Mutations in an antibody Fv against RNA polymerase subunit omega

The target is DNA-directed RNA polymerase subunit omega from Campylobacterales: MNRLEITLSKALPFVGGDIYLLAIIVAKRAEQIANGDEPMVSENEIKDYKPADIALLELSKGLLEYDVA

The starting Fv, numbered sequentially along each chain: VH: EVQLQQSGAELVKAGASVKLSCPASGLTFTKYPMHWVKQRPEQGLEWIGRILPKSGRTKFDPKFQGKATITADTSSNTAYLQLSSLTSEDTAVYYCARQYRPDLDYWGQGTTLTVSS VL: DIQMTQSSSSFSVSLGDRVTITCKATEDIFDDVAWYQQKPGSAPRLLISGADKLETGVPSRFSGSGSGKDYTLSITSLQTEDVATYYCQQSYGPLPTFGGGTKLEIK

Folding the sequences together gives this model.
Amino acid sequence: MNRLEITLSKALPFVGGDIYLLAIIVAKRAEQIANGDEPMVSENEIKDYKPADIALLELSKGLLEYDVA
Amino acid sequence: EVQLQQSGAELVKAGASVKLSCPASGLTFTKYPMHWVKQRPEQGLEWIGRILPKSGRTKFDPKFQGKATITADTSSNTAYLQLSSLTSEDTAVYYCARQYRPDLDYWGQGTTLTVSS
Amino acid sequence: DIQMTQSSSSFSVSLGDRVTITCKATEDIFDDVAWYQQKPGSAPRLLISGADKLETGVPSRFSGSGSGKDYTLSITSLQTEDVATYYCQQSYGPLPTFGGGTKLEIK
């Protein structure tokens, strides 16, 4: 099984299965990481990850703040 | 110089509720998840749950769902742990701790809760 | 949920010993292991992050290693101040769980 598929399957429950909401949250967090925000997961886990993959991993652990207006 | 100055010891009757506080200083409160950990006398550490202080989103170990409530007040930089329907099983030291990356790098001194019959 | 098992609840040790404490996860946790030291009456102290990264101010006689499911904390030349209880914790899963602890006692 693909590592990304596993991470996505663990992340979806945190957004109630809403793939569109997931994409927005991940994109916003990926931009924060790219601009210098520190990831909330270990460096060992994210070796060679792109910011979007780091953000998805953070969401899969329930670590992302987001507003539901 | 991060400091988590937990509230003082509590003696509370079984069946009541209690709210423990963890004021934080020396950090940007909304940037870091805050965790609560239970330790019964001469027992190991049990993870209770954590809060994302900005949104108030929480995650709990299933053993503590219905028992524990975690909240945060961003105006006072304080995390809270509320325990309901207290029993002798709730007699323990309760720690708050700040998450940095995945680990708990700063801990409060602990609050001793004693539940009397 | 990922459970962490520390196989020994206590060790009897002598000063100057090399001590190895083990922790086993129920699934691969990709080095997402921390080790904490707790002395009686005090809060736990983070010693090692990421399985093998020593925290600032921790003596170099402490080291961590392992991979997959199996991780160790080693203390070379045990000192009196190292007498404590040691906990591993995984943070790979959404529920970060602790091991049961390993208490070091002087013979």

All structures and binding effects described here are computed predictions, not measurements.

Trial 1. Heavy S55P, in CDR-H2, is predicted to weaken binding greatly relative to the starting design, which remains the incumbent. The serine hydrogen bonds to target E65 through both its backbone and its side chain. Proline has neither an amide hydrogen nor a hydroxyl, and it restricts the loop's shape. These are plausible causes, but the mutant cannot be placed reliably on the target.

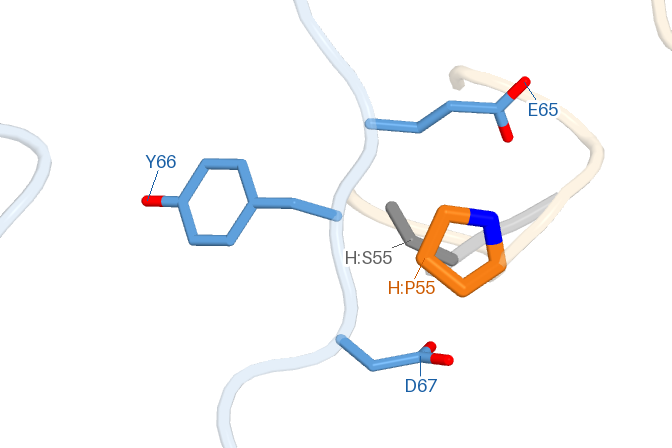
Heavy S55P beside target E65, Y66 and D67, with the old side chain in gray, the new one in orange and target residues in blue. The close-ups each come from a single predicted structure, whose polar contacts are dashed; only those that persist from model to model count as bonds in the text.

Trial 2. Heavy R101Y, in CDR-H3, underperforms the incumbent in silico. The arginine lies against target P39, hydrogen bonds to the loop backbone at P39 and V41, and forms a salt bridge with target E43. Tyrosine lacks the charge and the branched hydrogen-bond donor, which probably matters, although the mutant's binding geometry is too uncertain to tell.

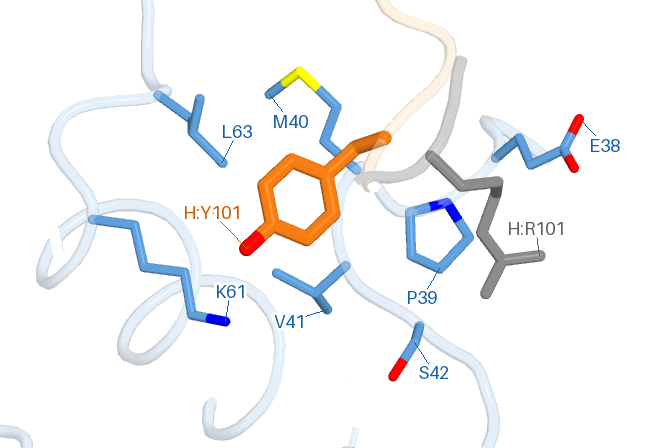
Heavy R101Y laid onto the incumbent's pose, with target E38 to S42, K61 and L63.

Trial 3. With light Y92L+P94A, in CDR-L3, predicted affinity increases, and the double mutant becomes the incumbent. Light 92 keeps its backbone hydrogen bond to target K61 while its packing shifts from target E45 to K10. Light A94 rests against target F14 and K61, where proline only grazed K61. Elsewhere, light F30 meets target I6 and heavy K31 pairs with target E38, while some contacts lapse, including that of light D31 with target N44. The light chain may sit better against the target's N-terminal helix, but neither mutation can be credited alone.

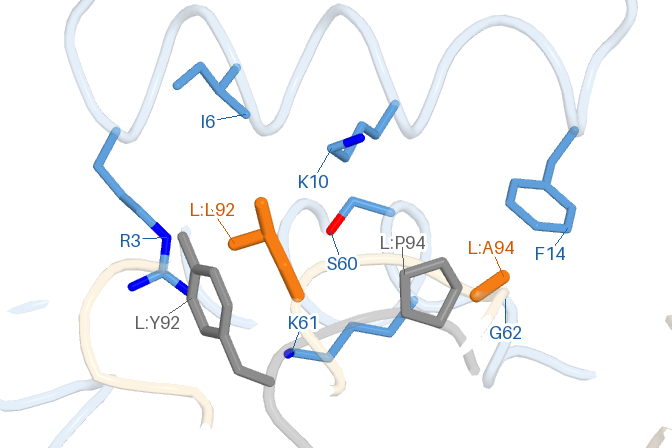
Light Y92L+P94A among target residues including I6, K10, F14 and K61.

Trial 4. Computed binding goes down sharply with light D32I, in CDR-L1. The aspartate forms salt bridges with target R3 and K61, though it lies close to the like-charged target E45. Isoleucine merely packs against E45, and light F30 and L92 lose their contacts with target I6 and K10. A hydrocarbon side chain seems poorly suited to this cluster of charges.

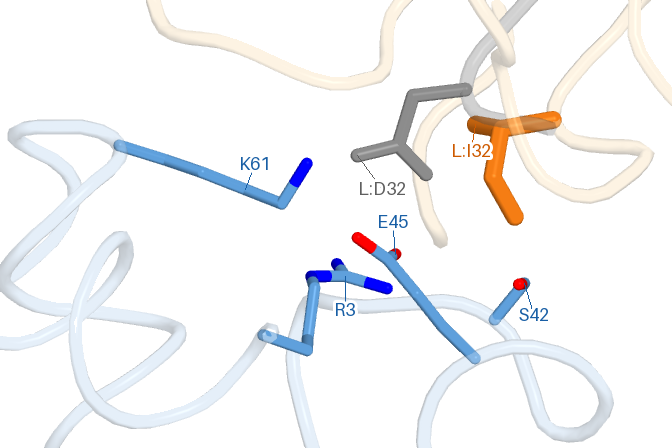
Light D32I with target R3, S42, E45 and K61.

Trial 5. Heavy R57Y, in CDR-H2, is computed to be unfavorable. Arginine lies along target Y66 and hydrogen bonds to its backbone, whereas tyrosine only skims target F14, G62 and L64. Heavy K54 and S55 also lose their backbone hydrogen bonds to target E65, suggesting that the ring disturbs the fit of neighboring residues.

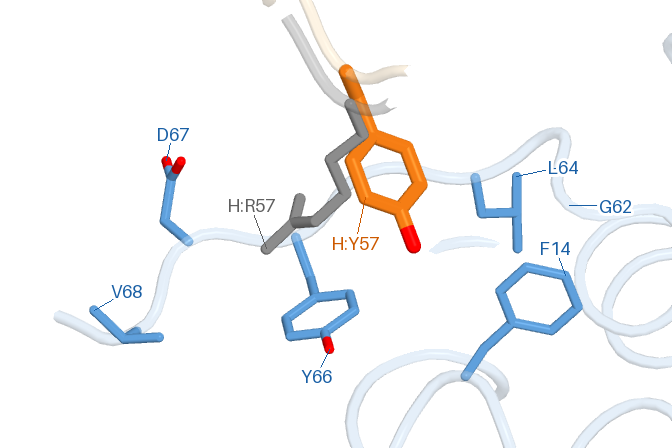
Heavy R57Y near target F14, G62, L64 and Y66.

Trial 6. Light G93R, in CDR-L3, underperforms in silico by a wide margin. Glycine makes only glancing contact with target K10, S60 and K61. Arginine presses against K10, bringing positive charges together, and light F30 comes away from target R3 and I6. Repulsion is a likely cause, perhaps compounded by bulk.

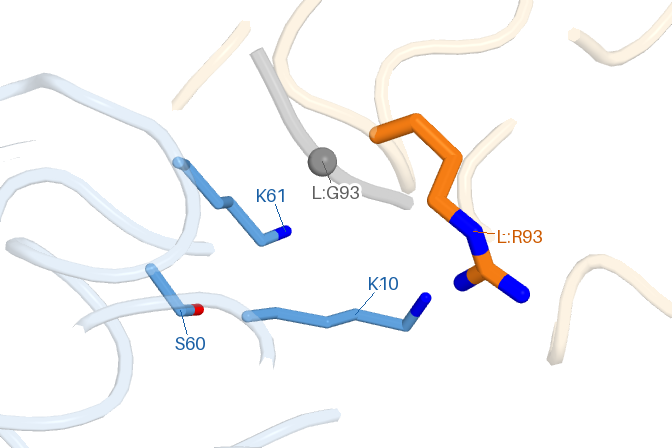
Light G93R with target K10, S60 and K61.

Trial 7. Light D32N is predicted to strengthen binding and is carried forward. The salt bridges to target R3 and K61 give way to hydrogen bonds with target E45 and K61, and heavy P102 regains a contact with target S42. A neutral amide can both donate and accept, so it probably relieves the repulsion from E45 while retaining the polar contact that isoleucine could not offer.

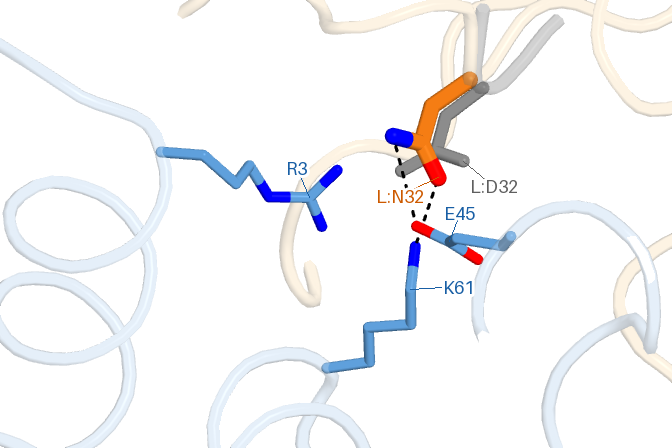
Light D32N with target R3, E45 and K61.

Trial 8. Predicted affinity decreases steeply with heavy K54R+R101I. Heavy R54 packs against target E65 and bonds to it through the backbone, where the incumbent's lysine makes little contact. Heavy I101 still touches target E38, M40 and V41, but forfeits the salt bridges to target E38 and E43 and the hydrogen bonds to the P39 and V41 backbone. That loss is the likelier cause, given trial 2, although the mutations are not tested separately.

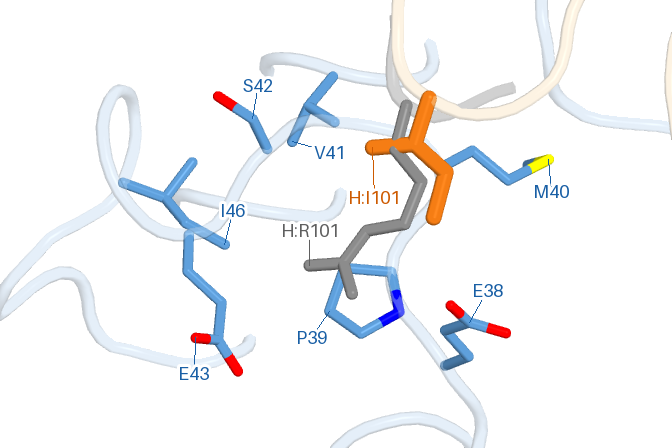
Heavy R101I with target E38 to E43 and I46.

Trial 9. Heavy R57N leaves computed binding about level, and the incumbent stays. Asparagine gives up the packing and hydrogen bond with target Y66 and finds no lasting replacement. Those contacts therefore appear dispensable, which suggests that the penalty in trial 5 comes from accommodating tyrosine more than from removing arginine.

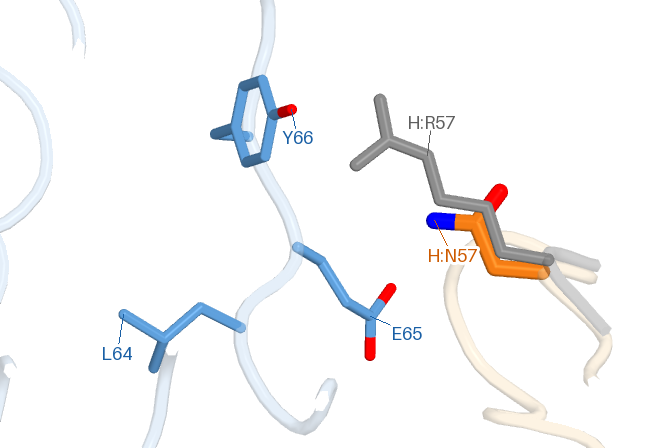
Heavy R57N near target L64, E65 and Y66.

Trial 10. With light L92W, computed binding goes down. Leucine packs against target K10 and makes a backbone hydrogen bond to target K61. Tryptophan keeps the K10 packing and reaches target L57, but its backbone bond switches to K10, and light A94 loses touch with target K61. The large ring may shift CDR-L3 away from that lysine.

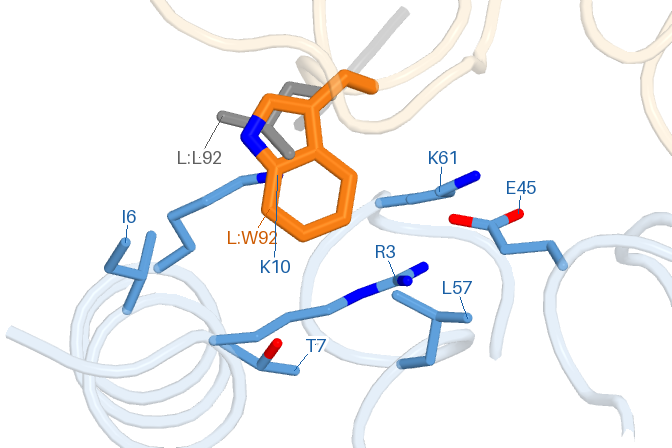
Light L92W among target residues including I6, K10, L57 and K61.

Trial 11. Heavy L52I + light S91T is computed to be strongly unfavorable. In the incumbent, heavy L52 of CDR-H2 lies against target L63 and E65, and the backbone of light S91 in CDR-L3 hydrogen bonds to target K61. Both mutations add branching next to the backbone, which tight sites may not accept. No dependable model of the complex emerges, so the cause and each mutation's share remain unknown.

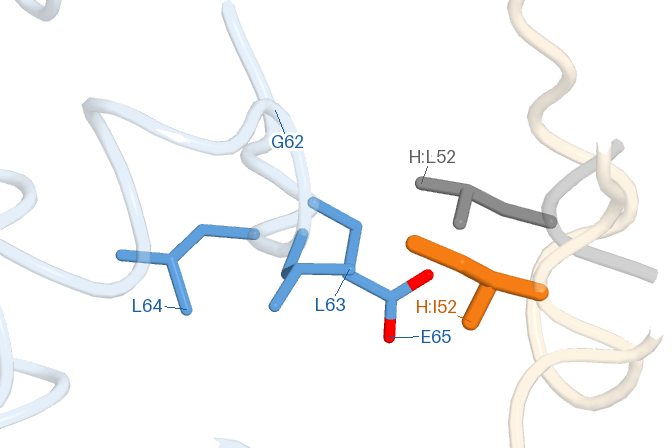
Heavy L52I with target G62, L63, L64 and E65.

Trial 12. Light A94Q is predicted to weaken binding substantially. Glutamine keeps alanine's contact with target F14 and adds a hydrogen bond to the backbone of target S60, but no longer packs against target K61. Light N32 also loses its bond to K61, light F30 leaves target I6, and heavy K31 parts from target E38. The longer side chain seems to gain its bond at the expense of the wider fit.

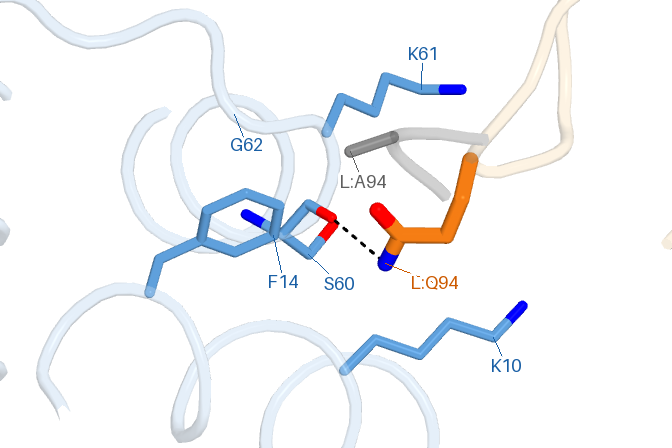
Light A94Q with target K10, F14, S60, K61 and G62.

Trial 13. Predicted affinity is essentially unchanged by heavy K54T, in CDR-H2, and the mutation is not kept. Threonine makes a backbone hydrogen bond to target E65, which the lysine only brushes. Heavy Y32 gains a bond to target E38, while heavy P102 leaves target S42. Despite the nearby glutamate, heavy 54 does not appear to need a positive charge.

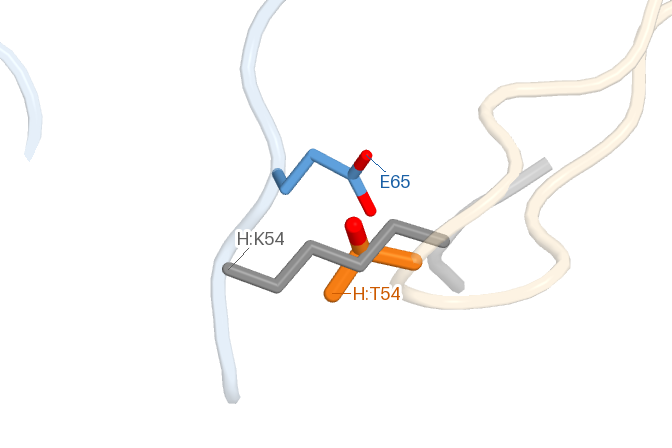
Heavy K54T beside target E65.

Trial 14. Light G93D outperforms the incumbent in silico and replaces it. Where glycine offered almost no contact, aspartate packs against target K10 and forms a salt bridge with it. Light E27, in CDR-L1, now pairs with the same lysine. Together with the opposite result for arginine in trial 6, this points to charge complementarity as the reason.

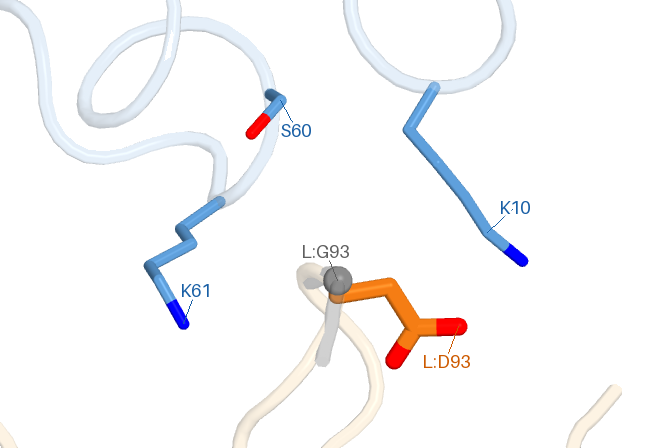
Light G93D with target K10, S60 and K61.

Trial 15. Light F30D, in CDR-L1, sends computed binding far down. The phenyl ring covers target R3 and I6 on the N-terminal helix, whereas aspartate holds no stable contact, even with R3 nearby. The salt bridge from light E27 to target K10 disappears, as do the bonds from light N32 to target E45 and K61. The ring's packing may help position the loop's polar groups.

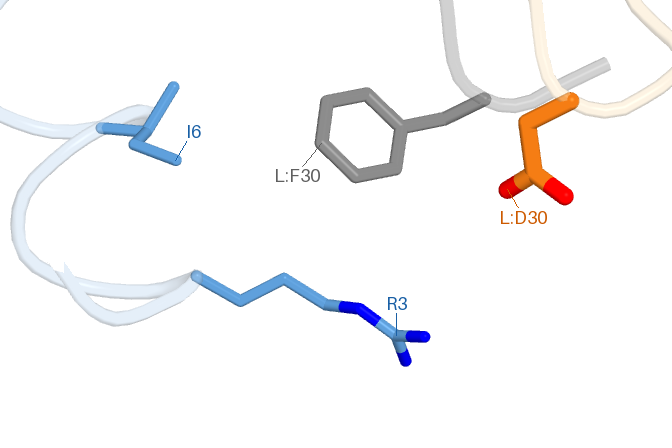
Light F30D beside target R3 and I6.

Trial 16. Light N32R is computed to be highly unfavorable. In place of asparagine's hydrogen bonds to target E45 and K61, arginine packs against E45 and forms a salt bridge with it, but also brings its charge close to target R3 and K61. Repulsion from these basic neighbors probably outweighs the new ion pair.

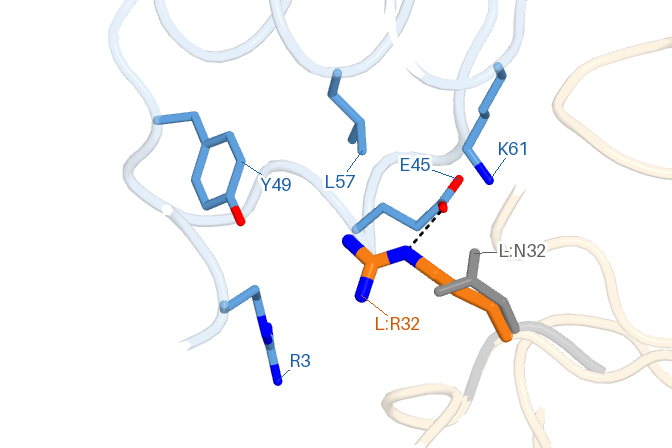
Light N32R with target R3, E45, Y49, L57 and K61.

Trial 17. With light F30V, predicted affinity decreases. Valine preserves the packing against target R3 but does not reach target I6. The penalty is smaller than for aspartate, consistent with a site that prefers a nonpolar side chain large enough to span both residues.

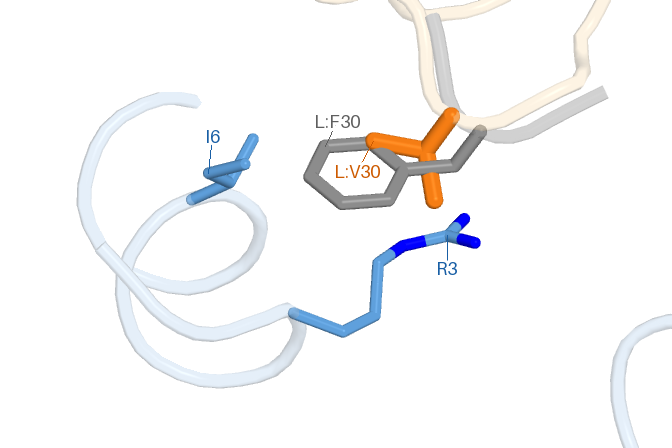
Light F30V beside target R3 and I6.

Trial 18. Light N32D+L92Y, which restores two starting residues, underperforms in silico. Aspartate trades the amide's hydrogen bonds for a salt bridge with target K61 and again sits against the like-charged target E45. Tyrosine keeps the packing against target K10 and adds a backbone bond to K61. Among the losses elsewhere are light E27's pairing with target K10 and light F30's contact with target I6. The result agrees with trial 7, but does not establish whether leucine itself is preferable to tyrosine.

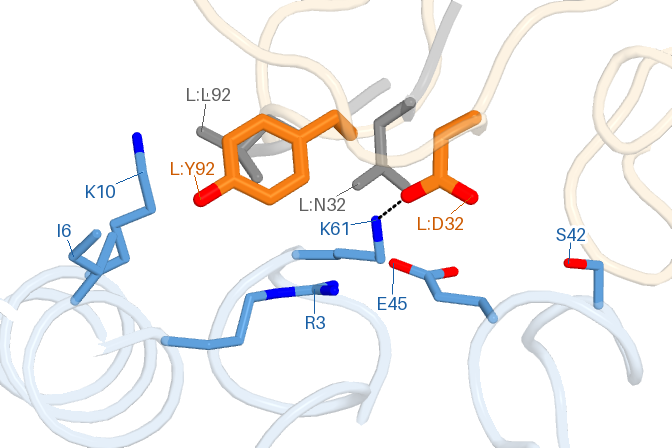
Light N32D+L92Y with target R3, I6, K10, S42, E45 and K61.

The best design is the incumbent from trial 14, which far outperforms the starting Fv in silico and has a confidently modelled interface. It carries light D32N+Y92L+G93D+P94A and an unchanged heavy chain: VH: EVQLQQSGAELVKAGASVKLSCPASGLTFTKYPMHWVKQRPEQGLEWIGRILPKSGRTKFDPKFQGKATITADTSSNTAYLQLSSLTSEDTAVYYCARQYRPDLDYWGQGTTLTVSS VL: DIQMTQSSSSFSVSLGDRVTITCKATEDIFDNVAWYQQKPGSAPRLLISGADKLETGVPSRFSGSGSGKDYTLSITSLQTEDVATYYCQQSLDALPTFGGGTKLEIK

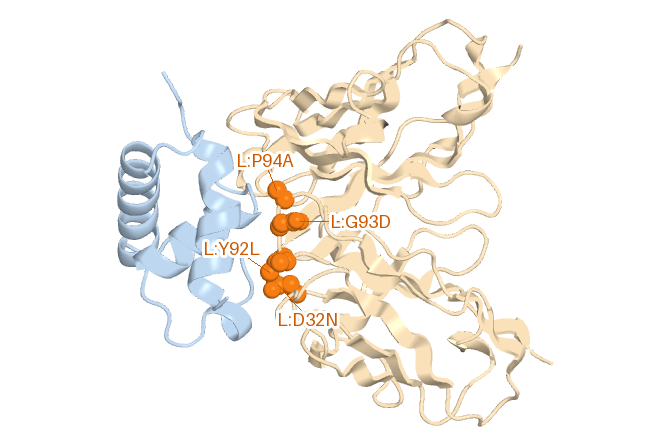
The whole final complex, with the target in pale blue, the Fv in pale orange and the side chains that differ from the start as orange spheres.

Against the target's helices, the predictions favor a light chain matched to the local charge and shape. Light 93 is best acidic, joining light E27 at target K10. Light 32 does best as a neutral amide between the oppositely charged target E45 and K61. A large nonpolar side chain at light 30 covers target R3 and I6. Leucine at light 92 and alanine at light 94 are favored as a pair, lying against target K10, F14 and K61.

Against the target's loops, the predictions favor keeping arginine at heavy 101, where it engages target E38 and the backbone of P39 and V41, and serine at heavy 55, where it bonds to target E65. Heavy L52 and light S91 are best retained, on the evidence of their joint mutation. Heavy 54 and 57 are more tolerant, accepting threonine and asparagine respectively.

The predictions disfavor positive charge at light 32 or 93, a hydrophobic residue at light 32, a small or acidic one at light 30, tryptophan at light 92, glutamine at light 94, proline at heavy 55 and tyrosine at heavy 57 or 101. A new salt bridge or hydrogen bond tends not to raise computed affinity here if it brings like charges together or costs the surrounding contacts.